User: The target is the bacterial addiction module toxin RelE: MPCTVTIDPNKYIQRFFGKHSQLEADIRHNIQHTLPEIIEHRPHKIKPAYHLKRGNRTILEYKIVVGSHNFRAAYTQDGEQVELFYITSTTIKREFVKELAGTTLVD

The starting nanobody, numbered sequentially along its chain, is: QLQLVESGGGLVQAGGSMRLSCAASGFTGDYDTGWHRQAPGKQRELVAKILEGLALYDDSVKGRFTISRDNTKNTVYLQMNSLKVEDTAVYYCAAEIYDEAGEETYWGQGTQVTVSS

Here is the predicted structure of the unmutated complex.
């Protein structure tokens, strides 16, 4: 069954898209089409954001590539429901995890 | 001492079923577990992994294999149904531990699964 991806409209997401408004449509399209394909068919690419949790669920990380631009995102999955809740231009995994851990979005 | 011990492999006819077990010891925190396999002359590939209640499968085994975890026994299982000759491989249990310093992967010794026609 294909997953349903939602993007949480929190202040971090709003700030990110405000800063990258020219790429927003491309990024949203990537999230809605490429992420579900990875989840369904390429499970080896699914990795946790180290030990971080949100709502007692493991936070998973996803690398967004649109043109020459790279971003890293955080999401959780509950069955077929996927909630992407953070996106940043910080692409080094250790730094991404540290940045995410400092937000109000994680447990 | 962190250890993973696989069991349950052996010889089975095509169409048959087999259950692999992986007992984990020495792990004190959260960890993700999974099964990989390596056929002769092939690279090791992911078969299934389980992430805190989320089970993920390679396309080649969907609908036939089921991964599960019994936290009271620190044991992960791979139920393999409708086995095919191409499922013949050494199956390895893996555990991934994450902390603030990064991630590490631990591997079991492997257990042979041979599917005969």
């Amino acid at each position: 069954m294909p997953c349903t991806v939602t993007i949480d409209p929190n202040k971090y997401i709003q700030r990110f898209f405000g800063k990258h408004s020219q790429l927003e449509a491309d990024i949203r399209h990537n999230i809605q089409h490429t992420l579900p394909e990875i989840i369904e068919h390429r499970p080896h690419k699914i990795k946790p954001a180290y030990h971080l949790k949100r709502g007692n669920r493991t936070i998973l990380e996803y690398k967004i590539v649109v043109g020459s631009h790279n971003f890293r995102a955080a999401y959780t999955q509950d069955g077929e429901q996927v909630e992407l809740f953070y996106i940043t231009s910080t692409t080094i995994k250790r730094e991404f995890v540290k940045e995410l851990a400092g937000t109000t979005l994680v447990d | 001492q962190l250890q993973l011990v696989e069991s349950g492999g052996g010889l089975v006819q095509a169409g048959g079923s087999m259950r692999l077990s992986c007992a984990a010891s020495g792990f004190t925190g959260d960890y993700d577990t999974g099964w990989h396999r390596q056929a002769p002359g092939k690279q090791r590939e992911l078969v299934a992994k389980i992430l805190e209640g989320l089970a993920l499968y390679d396309d080649s085994v969907k609908g036939r294999f089921t991964i599960s975890r019994d936290n009271t026994k620190n044991t992960v299982y791979l139920q393999m149904n409708s086995l095919k000759v191409e499922d013949t491989a050494v199956y390895y249990c893996a555990a991934e531990i994450y902390d603030e310093a990064g991630e590490e992967t631990y591997w079991g010794q492997g257990t042979q699964v041979t599917v005969s026609s």

All structures and outcomes here are computed predictions, not experimental measurements.

What does the binder mutation E103W do to affinity?

Model: It is predicted to reduce it sharply. E103, in CDR3, forms a salt bridge with target K93, whereas the mutant has no reliable pose. A bulky, neutral ring probably cannot replace that charge pairing.

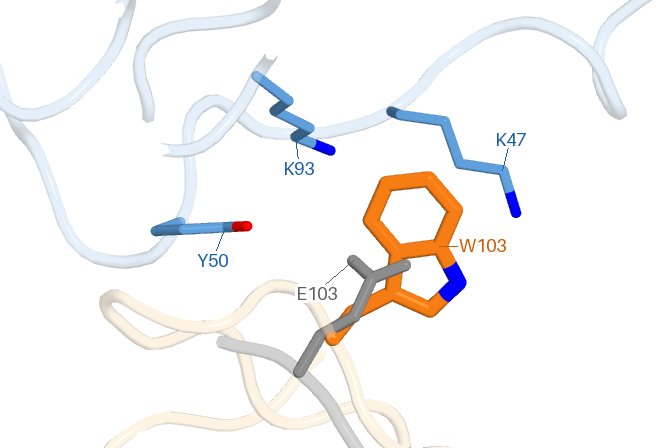
E103W is overlaid on the earlier pose near target K47, Y50 and K93, with the old side chain gray, the new one orange and target residues blue. Only one of the repeated predictions is pictured each time, with dashes for its possible hydrogen bonds; a bond that most other predictions lack is treated as absent in the text.

User: Is Y98P an improvement or a regression over the running best?

Model: A large predicted regression. Y98, in CDR3, rests against target P48 and Y50, and with proline no convincing complex emerges. Losing the ring and constraining the loop could both contribute.

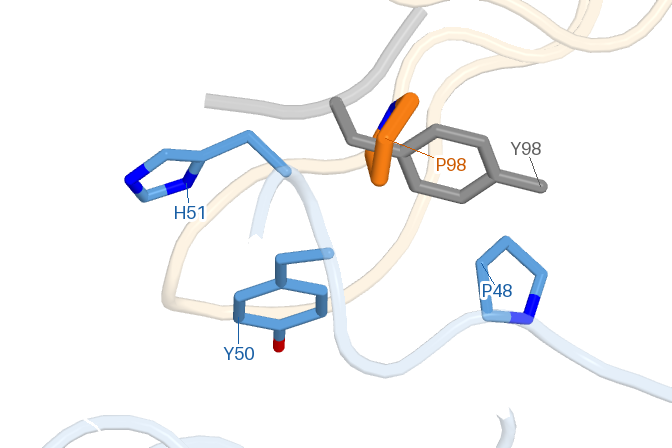
Y98P is overlaid on the earlier pose near target P48, Y50 and H51.

User: Is E52G an improvement for binding?

Model: Yes, a large predicted one, and it becomes the running best. This CDR2 position gives up a salt bridge with target K53 and only grazes T58, but binder L51 gains packing against target I46 and P48. Removing the side chain may let the loop settle closer.

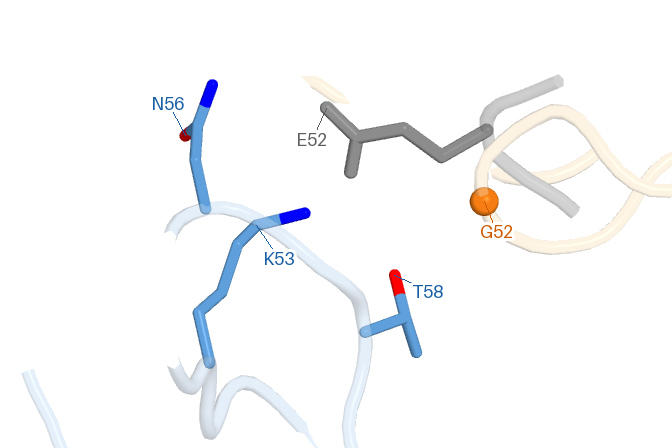
E52G is shown with target K53, N56 and T58.

User: Estimate whether L56F+D58L+Y98I+E100D improves, impairs or maintains binding.

Model: It likely impairs it. Binder positions 56 and 58 in CDR2 and 98 in CDR3 keep their partners, while D100 adds a hydrogen bond to target H51. The contacts don't explain the decline, and no single mutation can be blamed.

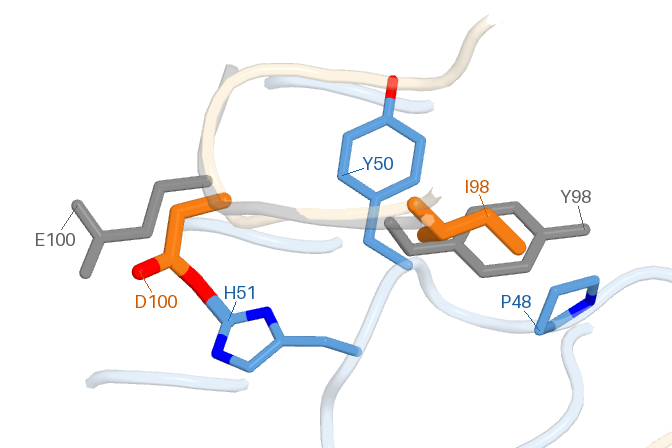
Y98I+E100D is shown with target P48, Y50 and H51.

User: What does L54D do to affinity?

Model: Predicted affinity falls steeply. L54, in CDR2, lies against target Q77, and the mutant cannot be placed reliably. Partly burying a charge where leucine sits is probably costly.

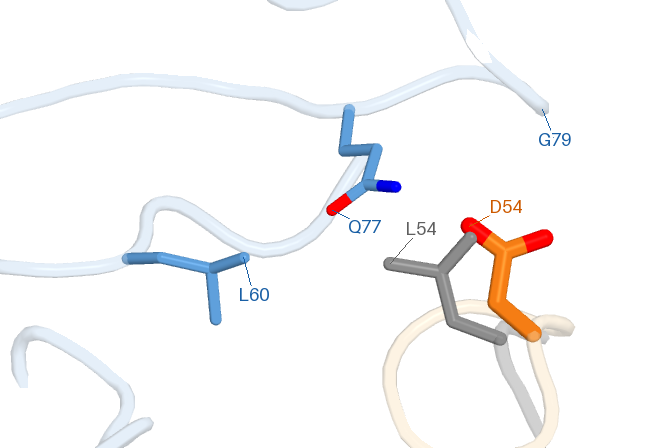
L54D is overlaid on the earlier pose near target L60, Q77 and G79.

User: Is K49W an improvement or a regression?

Model: A severe regression in modelled binding. K49, in CDR2, hydrogen-bonds to the target backbone at P43 and I46, while tryptophan yields no dependable pose. Its rigid ring probably cannot reach in as the slender lysine does.

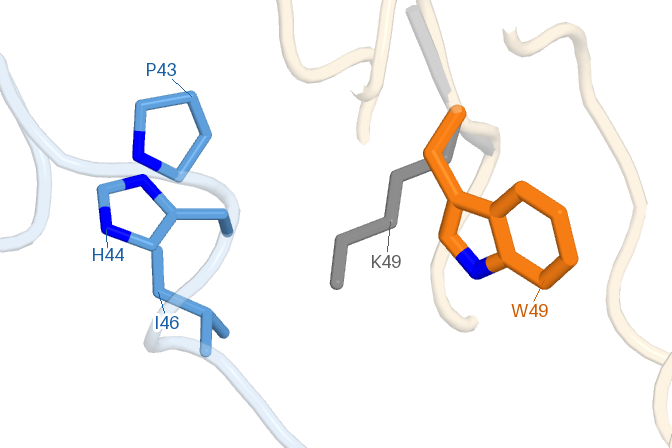
K49W is overlaid on the earlier pose near target P43, H44 and I46.

User: Does E104R improve on the running best?

Model: Yes, predicted binding improves, so it is carried forward. Neither residue at this CDR3 position touches the target steadily, suggesting an indirect effect. Target K47 gains packing from binder Y98 and a salt bridge with E103, and no longer sits near the like charge of binder K49. That may outweigh the contacts lost between binder L51 and target P48, and binder A101 and target R94.

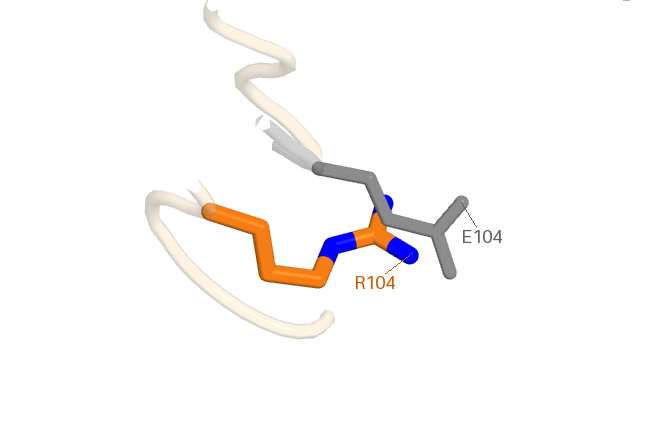
E104R is shown with no target residue close enough to draw.

User: Would Y98W improve, impair or maintain binding?

Model: It is expected to impair it. Tryptophan still meets target P48 and Y50 but loses K47, which again lies near binder K49. The larger ring may disturb the arrangement around that target lysine.

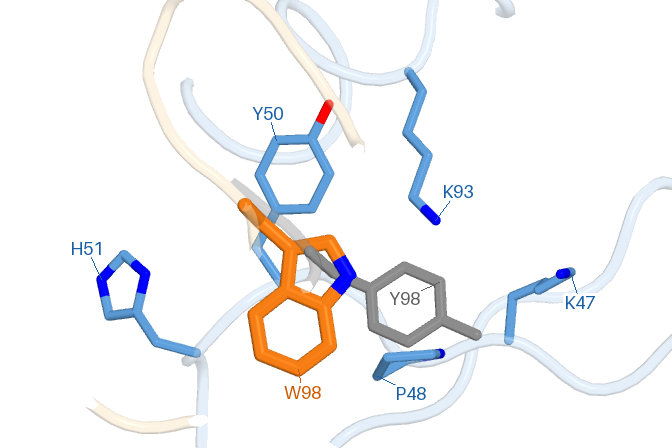
Y98W is shown with target K47, P48, Y50, H51 and K93.

User: What does L51M do to affinity?

Model: It leaves predicted affinity about the same, so leucine stays. In CDR2, L51 touches target I46, while methionine also reaches K47, P48 and L60. The wider contact brings no evident benefit.

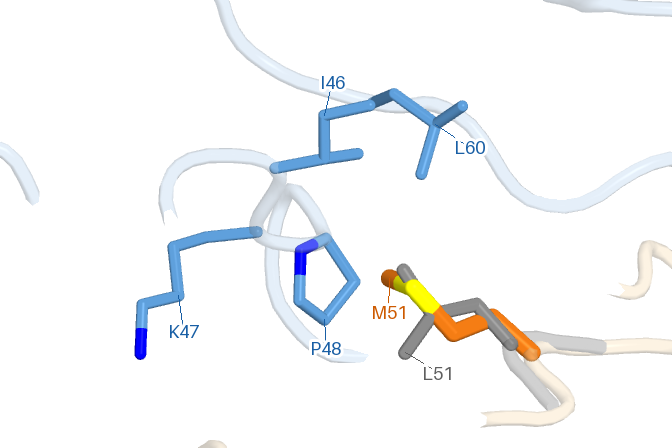
L51M is shown with target I46, K47, P48 and L60.

User: Is G52Q+L54Q+E100W+E103W an improvement or a regression?

Model: A major predicted regression, with no credible pose. In the running best, G52 and E100 only brush the target, while L54 meets target Q77 and E103 pairs with target K47. Replacing the latter two binder residues may matter most, given their earlier single mutants, but the effects aren't separable here.

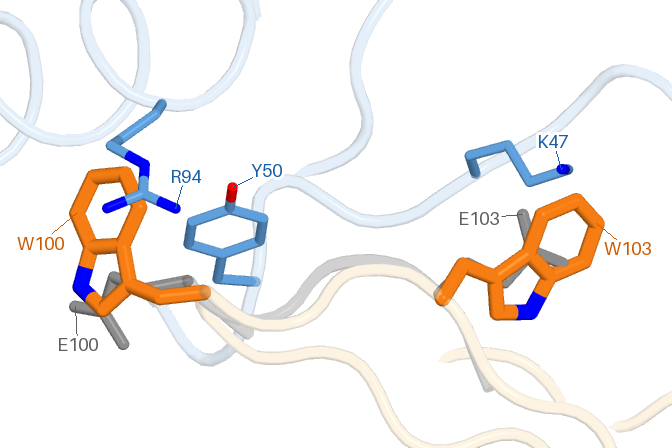
E100W+E103W is overlaid on the earlier pose near target K47, Y50 and R94.

User: Is D30N+K49Q+L56Y+E100D an improvement?

Model: No, it is predicted to be a long step backward. Q49 keeps the hydrogen bond to target P43 but loses I46, N30 has no steady partner, and binder Y98 and E103 let go of target K47. New hydrogen bonds from Y56 to target Q77 and from the D100 backbone to target R94 apparently don't compensate.

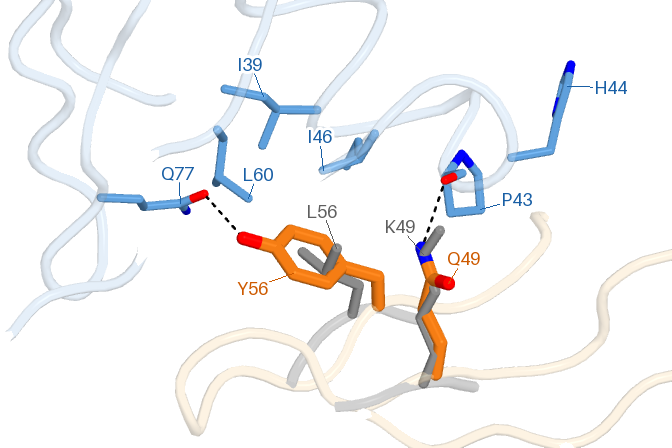
L56Y+K49Q is shown with target I39, P43, H44, I46, L60 and Q77.

User: Estimate how G52Y affects binding.

Model: It likely impairs it badly. Where glycine skims target T58, tyrosine lies against K53 and N56 and hydrogen-bonds to N56. Those contacts don't explain the loss, though a large side chain might keep CDR2 from seating well.

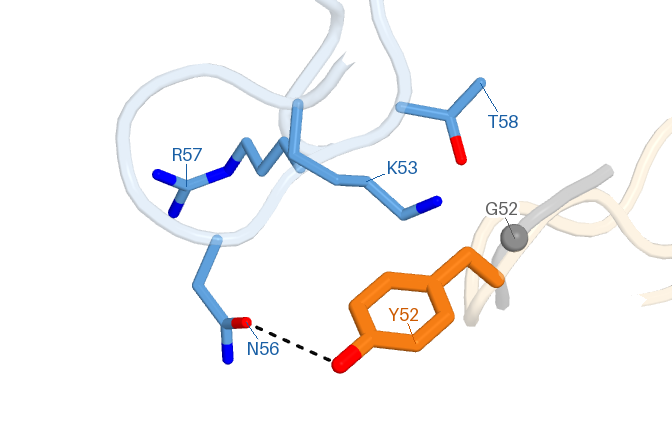
G52Y is shown with target K53, N56, R57 and T58.

User: What does D30E+D32F+G52N+L56F do to affinity?

Model: It raises predicted affinity, making this mutant the running best. In CDR1, two aspartates that hardly reach the target give way to E30, which salt-bridges target K53 and hydrogen-bonds to T58, and F32, which covers target I46 and P48. In CDR2, N52 hydrogen-bonds to target T58 and the N56 backbone, while F56 keeps target P43 and I46 and adds Q77. Rings on nonpolar surface and polar groups beside it plausibly suit the site, but the credit belongs to the set.

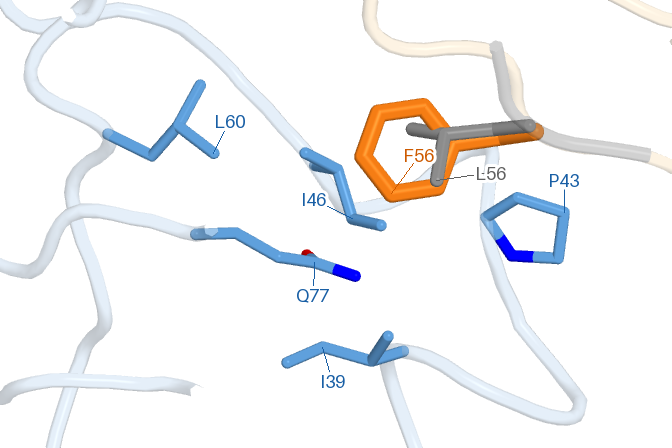
L56F is shown with target I39, P43, I46, L60 and Q77.

User: Is F32K an improvement or a regression?

Model: A large computed regression. The packing against target I46 and P48 disappears, and the new lysine sits near target K47, probably adding repulsion. Binder E100 also loses contact with target Y50.

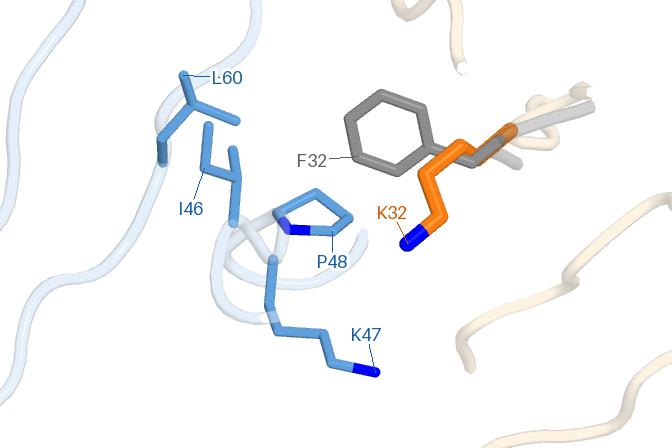
F32K is shown with target I46, K47, P48 and L60.

User: Does F32Q+F56S+E100M+E103Y improve on the running best?

Model: No, predicted binding is far weaker, and the pose is uncertain. The mutant removes both rings over target I46, along with the glutamates that meet target Y50 and K47. Lost nonpolar packing and lost charge pairing could each contribute.

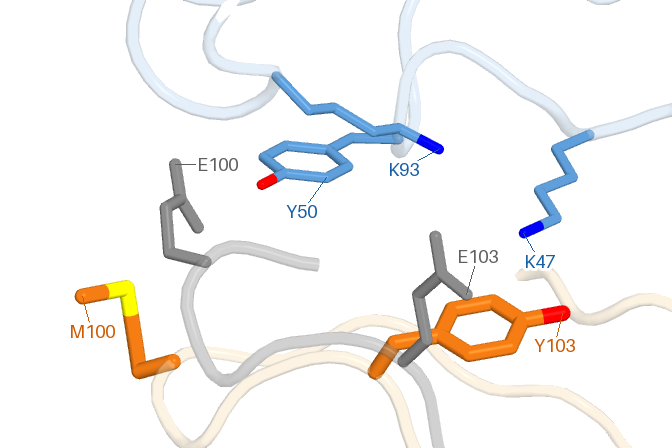
E103Y+E100M is overlaid on the earlier pose near target K47, Y50 and K93.

User: Would E30H+F32M+K49L+N52T improve, impair or maintain binding?

Model: It is expected to impair it greatly. H30 still hydrogen-bonds to target T58 but lacks the K53 salt bridge, and M32 keeps target P48 but not I46. Binder L49 and T52 lose their predecessors' hydrogen bonds. Any of these losses could matter.

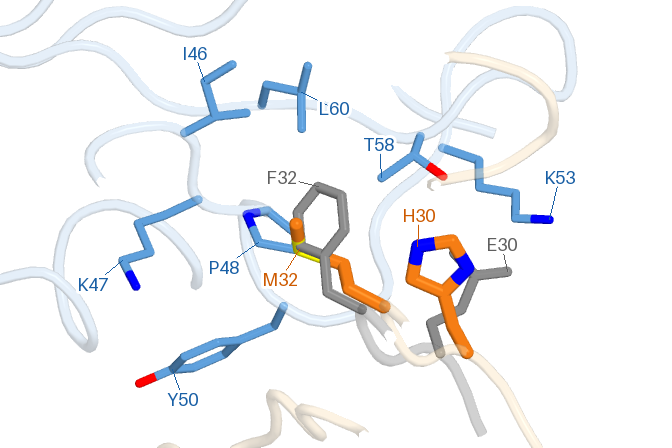
E30H+F32M is shown with target I46, K47, P48, Y50, K53, T58 and L60.

User: What does E30R+K49V+Y57R+D58W do to affinity?

Model: Predicted affinity drops heavily, and no trustworthy pose remains. R30 reverses the charge that pairs with target K53, and valine cannot make lysine's hydrogen bonds to the target backbone. These are plausible causes, though the mutations at binder Y57 and D58, which only skirt the target, cannot be cleared.

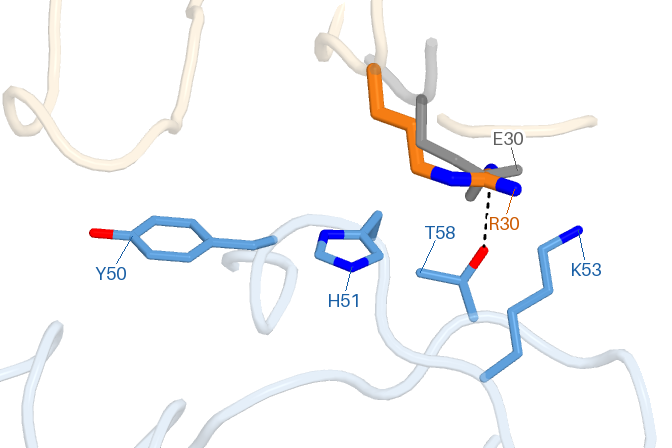
E30R is overlaid on the earlier pose near target Y50, H51, K53 and T58.

User: Which design is best overall?

Model: The one carrying D30E+D32F+E52N+L56F+E104R, predicted to bind far better than the start: QLQLVESGGGLVQAGGSMRLSCAASGFTGEYFTGWHRQAPGKQRELVAKILNGLAFYDDSVKGRFTISRDNTKNTVYLQMNSLKVEDTAVYYCAAEIYDEAGERTYWGQGTQVTVSS

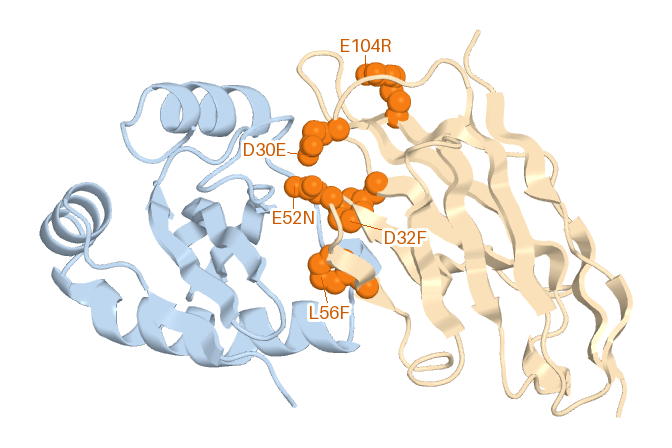
The final complex shows the target in pale blue and the binder in pale orange, with side chains that differ from the start as orange spheres.

User: What does this target want from a binder?

Model: The predictions favor nonpolar cover over target P43, I46 and P48, supplied by binder F32, L51, F56 and Y98, with L54 against target Q77. They favor lysine at binder position 49 for reaching the target backbone, and glutamates at 30 and 103 facing target K53 and K47. Binder position 52 does best with glycine or, in the final combination, asparagine, and R104 seems to help indirectly. Framework L46, D59 and K62 also contact the target's helical stretch from E40 to H44, though no mutant tests them.

On the binder, the predictions argue against bulky rings at 49, 52 or 103, lysine at 32, aspartate at 54, and proline or tryptophan at 98. Extra contacts alone do not ensure better predicted binding.